Designing a minibinder against a winged helix-turn-helix regulator

The target was a winged helix-turn-helix transcriptional regulator from Rhodobacterales. The site was a mostly helical surface, where leucines and methionines lay among polar and charged residues.

Target sequence: MPKHENDENIARALKSLCHPRRIIIMRLLSETKGSELAFRQLQLATGLKNNTLLHHLREMERGWLLTRQRKGPETYYKLSADSLLHSMDLIHEIMNARFHSSQAA

Starting minibinder, 87 residues: SEREERRERIIERLFEAFDRFRRLIRKALSSGGDEQAVFPAFTAFIAPFAALLALLDSDEEDDEEELERMEELLEEMEDIIEKLAGQ

Every structure and outcome here was computed, and none was measured in an experiment. The binder's first helix lay along the target from A81 to F99, while its second reached target residues including M26, R27 and S30. Each design was made from the best one so far, the template, and ranked against it. All replacements were in the binder.

The first design, F39Q in helix 2, ranked worse. The phenylalanine had rested against target S30, S35, L79, S80, A81 and L84. Glutamine formed hydrogen bonds to target S35 and the L79 backbone but left most of that patch, suggesting that polar bonds could not make up for a broad ring.

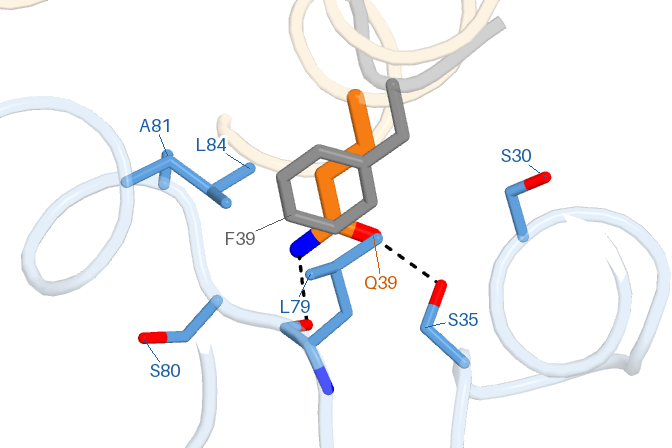
Binder F39Q, old side chain gray and new orange, with target S30, S35, L79, S80, A81 and L84 in blue. In every panel, a dashed line is a polar contact in that particular model; the text follows the consensus of the predictions, so the two can differ.

E4A, F15L and D59S together left the ranking about the same. In helix 1, leucine 15 kept target M95 and F99 but gave up H92 and N96, and position 4 had no lasting contact either way. Serine 59, in a loop, removed a negative charge near target E8, so a loss and a gain may have cancelled.

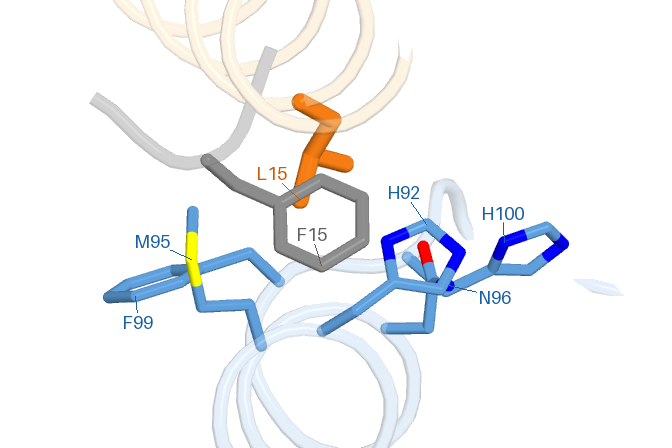
Binder F15L with target H92, M95, N96, F99 and H100.

A design with F21L, Q36H and D57T also ranked about level. Leucine 21 still met target M88, histidine 36 lost the glutamine's hydrogen bonds around the target's S30 to S35 stretch, and threonine 57 exchanged a salt bridge to target K15 for contact with D7. Those polar links seemed dispensable in this combination.

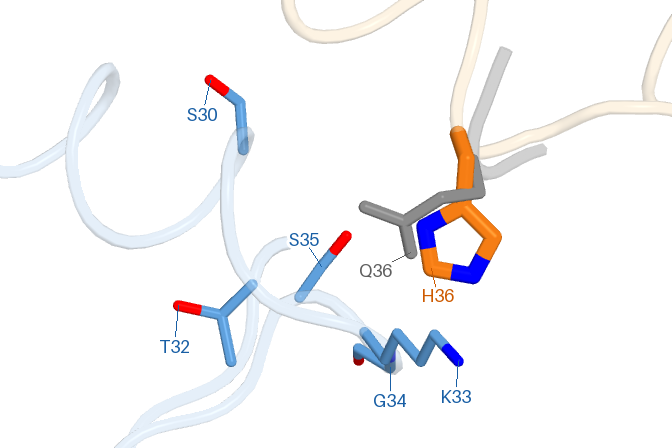
Binder Q36H with target S30, T32, K33, G34 and S35.

Combining R26Y, T43H and D57W made the ranking worse. Position 26 traded its salt bridge with target D89 for a hydrogen bond, position 43 lost target M26, and tryptophan 57 lay against target R98 where aspartate had paired with K15. Any of these losses could have been responsible.

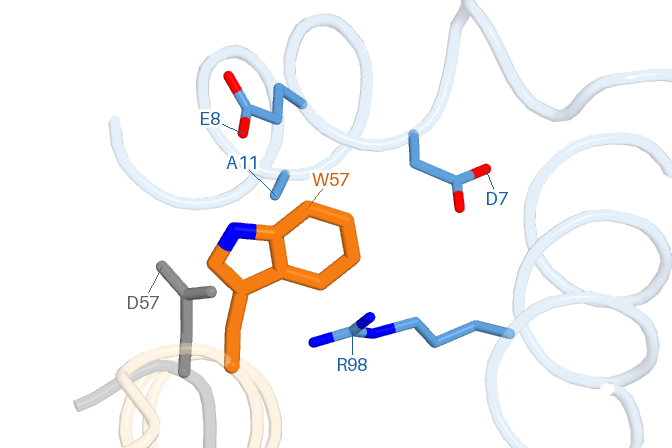
Binder D57W, with the old binder laid onto the new pose, near target D7, E8, A11 and R98.

With F15L, R26E and D62N, the ranking hardly moved. Leucine 15 retained only target M95, glutamate 26 lost the salt bridge to target D89, and loop position 62 stayed out of the interface. Apparently neither the ring at 15 nor that charge pair was essential. The starting design remained the template.

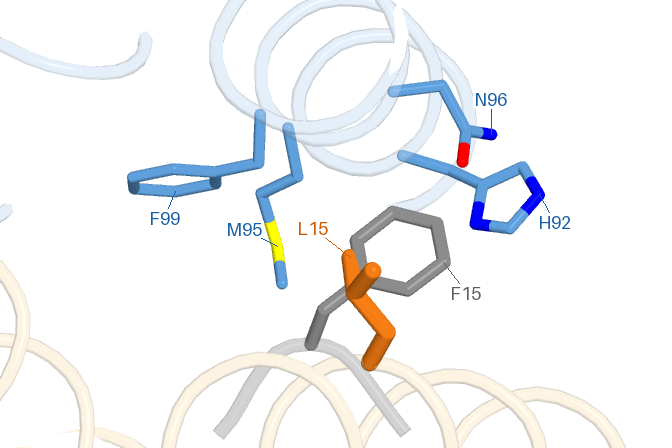
Binder F15L beside target H92, M95, N96 and F99.

The single replacement T43V, in helix 2, ranked better and became the template. Both side chains touched target M26 and R27, so the contacts alone did not explain the gain. Valine has a methyl in place of threonine's hydroxyl, which plausibly suited the methionine and the nonpolar stem of the arginine.

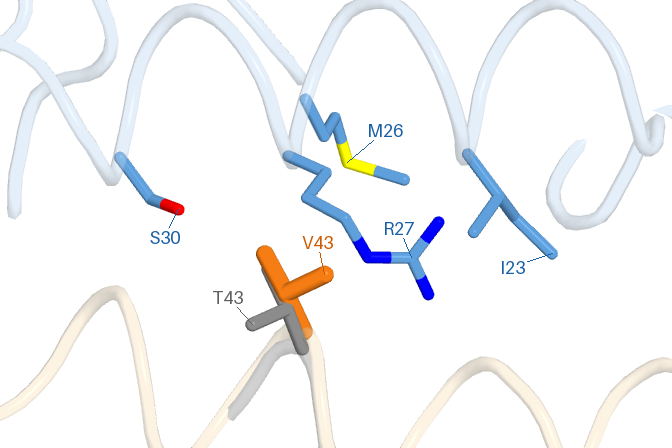
Binder T43V with target I23, M26, R27 and S30.

F15R, F39M and L53K produced a design that ranked worse. Arginine 15 lost target H92 and N96, methionine 39 kept the ring's partners except target S35, and lysine 53 still reached target L14. Charges beside nonpolar surface may have been costly, as may the loss of the ring at 39.

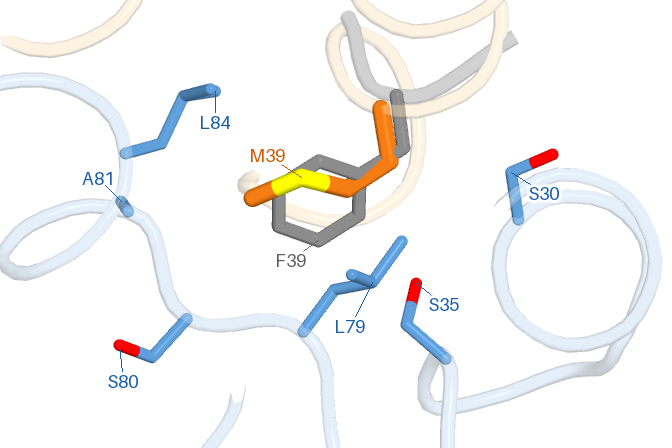
Binder F39M among target S30, S35, L79, S80, A81 and L84.

Next came P40Q, A44D and A54Q, all in helix 2, and the design ranked far better. Proline 40 had only grazed target S30, whereas glutamine lay against it and hydrogen-bonded to its backbone. Aspartate 44 made a new salt bridge with target R27, while position 54 had no lasting contact before or after. The new polar links probably outweighed the hydrogen bonds that binder Q36 lost, and removing proline may have steadied the helix. No replacement was tested alone, and all three were carried forward.

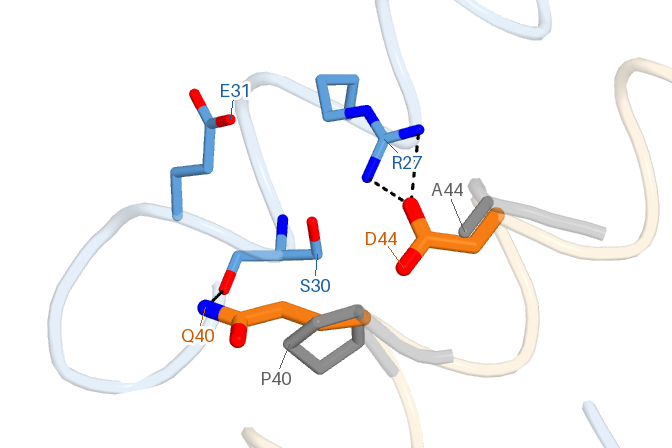
Binder P40Q and A44D with target R27, S30 and E31.

On its own, A50L ranked far worse. This helix 2 alanine had sat just within reach of target L17, C18 and I23, and leucine pressed against C18. The likely reading was that the gap had no room for a larger side chain.

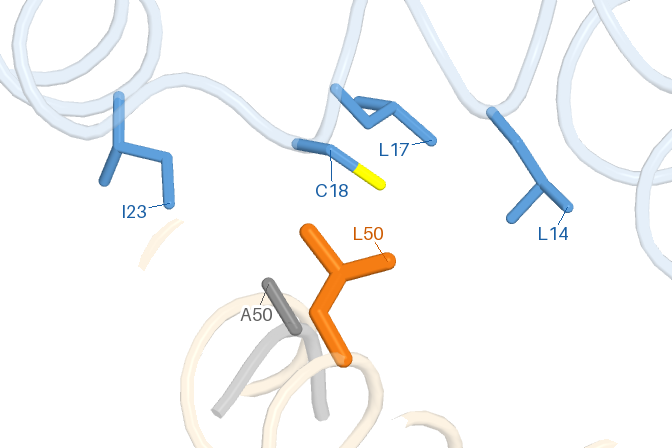
Binder A50L facing target L14, L17, C18 and I23.

The design carrying F21Y, L29V and F42L ranked far worse too. Tyrosine 21 still met target M88, and valine 29 still met target A81 and L85. Leucine 42 kept target L84 and M88 but lost L65. Shrinking two hydrophobic side chains and adding a hydroxyl may have spoiled the nonpolar core, though the effects could not be separated.

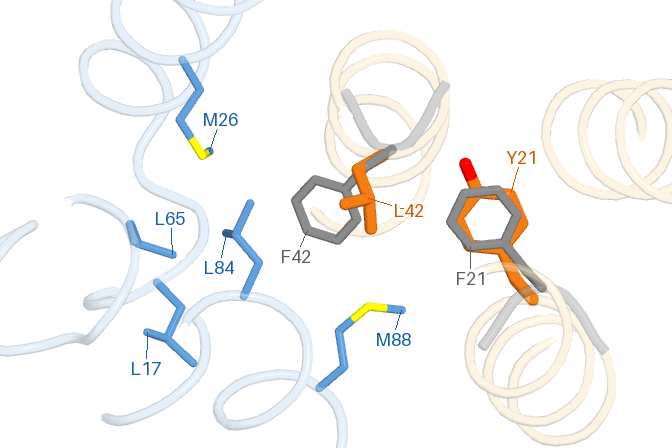
Binder F42L and F21Y with target L17, M26, L65, L84 and M88.

R26K, F39K and D57E together ranked worse. Lysine 26 preserved the salt bridge to target D89, and position 57 switched its charged partner from target R98, in this template, to K15. Lysine 39 hydrogen-bonded to target S35 and the L79 backbone but lost A81. Its resemblance to the earlier glutamine made it the likeliest cause.

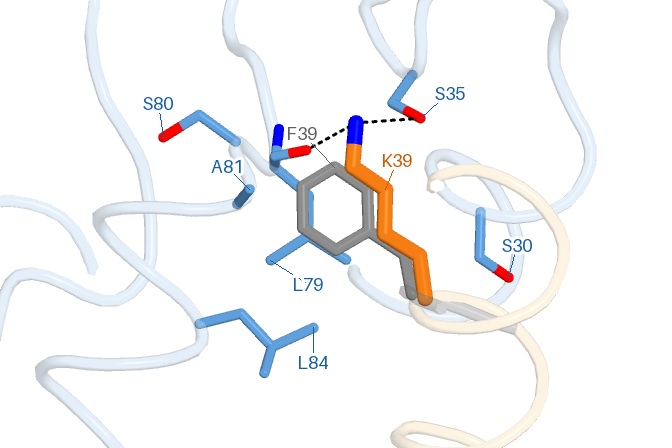
Binder F39K with target S30, S35, L79, S80, A81 and L84.

A worse ranking followed Q40D. Aspartate still hydrogen-bonded to target S30, but the glutamine's backbone bond and close fit were gone. The shorter side chain cannot donate a hydrogen bond when charged, so both reach and chemistry may have mattered.

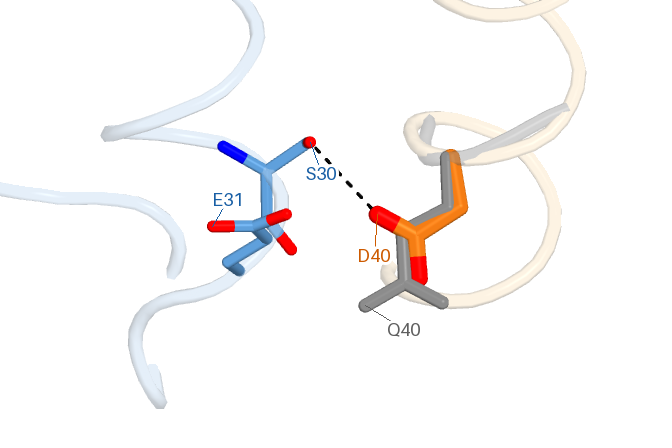
Binder Q40D beside target S30 and E31.

In helix 1, R22H ranked worse. Arginine had lain across target M88 and H92 and formed a salt bridge with D89. Histidine kept target M88, lost H92 and offered D89 a hydrogen bond instead, suggesting that this position benefited from length and positive charge.

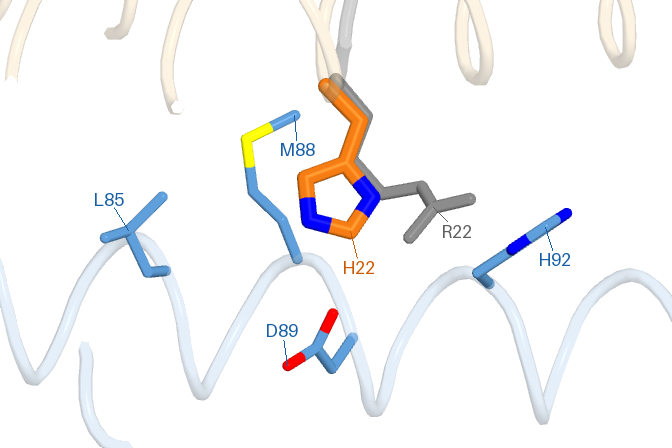
Binder R22H with target L85, M88, D89 and H92.

When F18W, D19T and V43E were combined, the design ranked far worse. Tryptophan 18 kept the phenylalanine's neighbors and added a hydrogen bond to target H92, but binder positions 15 and 19 lost touch with that histidine. Glutamate 43 hydrogen-bonded to target S30, while binder Q40 no longer fitted closely against it. Bulk at 18 and charge beside target M26 were both plausible causes.

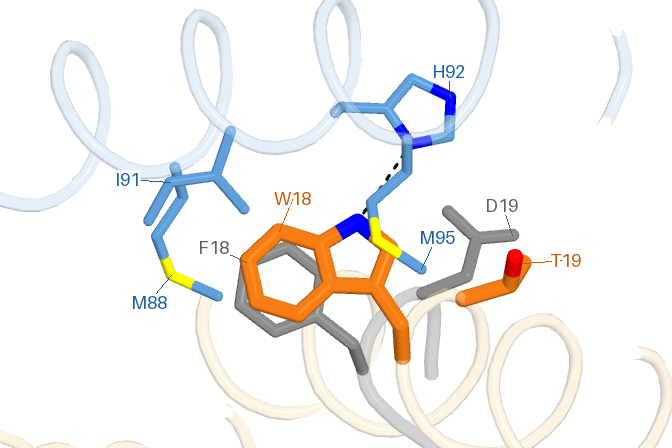
Binder F18W and D19T with target M88, I91, H92 and M95.

I11V, in helix 1, made no real difference to the ranking and was not kept. Valine reached target F99 just as isoleucine had, so the extra carbon seemed to add little.

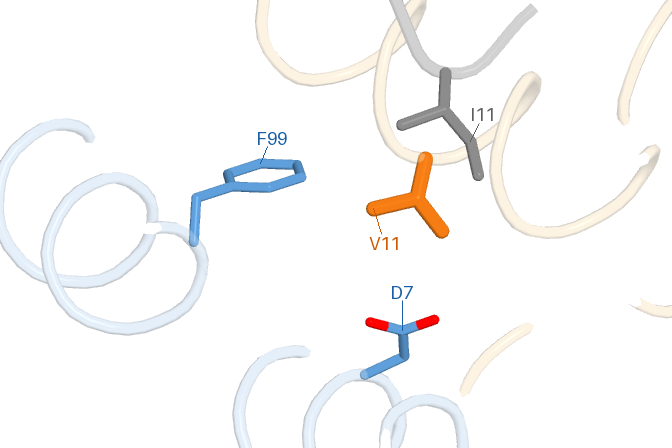
Binder I11V with target D7 and F99.

A47G, in helix 2, ranked worse. Alanine had lightly brushed target I23, and glycine made no lasting contact. Losing the methyl may have left a small void, or glycine's flexibility may have loosened the helix.

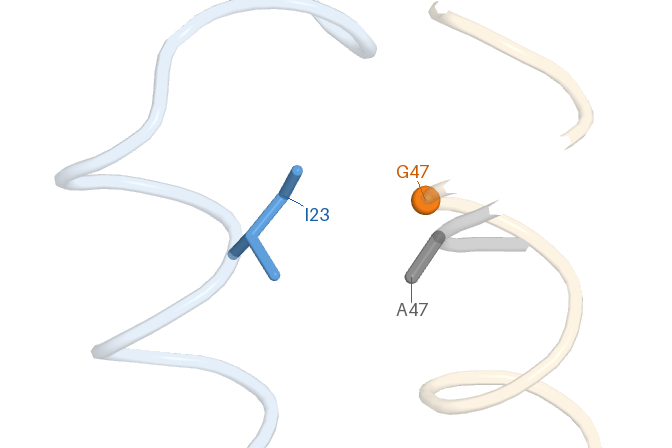
Binder A47G next to target I23.

F18Y, E35K and F49L ranked better as a set and were kept. Tyrosine 18 stayed against target M88, I91, H92 and M95 and added a hydrogen bond to the M88 backbone. Position 35 still only skimmed target A81, and leucine 49 drew back from target I91 and M95. Elsewhere, binder R22 gained a hydrogen bond to target H92, and binder A47 and L53 settled against target I23 and M95, respectively. The new hydroxyl, a closer seating of helix 2, or both may have helped.

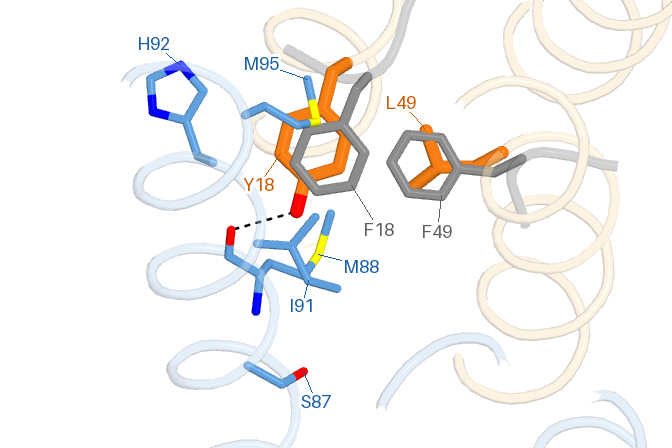
Binder F18Y and F49L with target S87, M88, I91, H92 and M95.

That design was the best overall. It carried F18Y, E35K, P40Q, T43V, A44D, F49L and A54Q, ranked far better than the start, and had a confidently predicted interface.

Final sequence: SEREERRERIIERLFEAYDRFRRLIRKALSSGGDKQAVFQAFVDFIAPLAALLQLLDSDEEDDEEELERMEELLEEMEDIIEKLAGQ

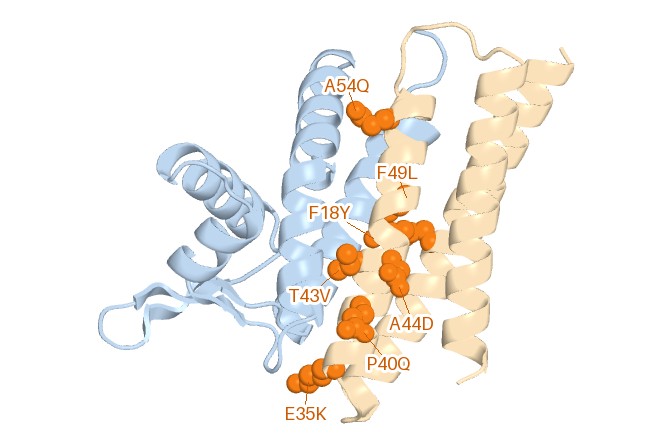
The final complex, target pale blue and binder pale orange, with side chains that differ from the start as orange spheres.

The predictions favored a hydrophobic core with polar links at its edge. In the binder, that meant F39 over target L79 to L84, with F21, L29 and F42 retained as a group around target A81 to M88, and V43 against target M26 and R27. They favored a long, positive side chain at 22 for target D89 and glutamine at 40 for the target S30 backbone. Aspartate at 44 facing target R27 and tyrosine at 18 beside target M88 were supported only in combination with other replacements. Binder positions 11, 15, 26 and 36 appeared more forgiving.

The predictions went against polar side chains at binder position 39, the shorter histidine at 22 and aspartate at 40, and, less certainly, histidine or glutamate at 43. Where helix 2 passed close to target C18 and I23, they favored keeping alanine, avoiding both glycine at 47 and leucine at 50.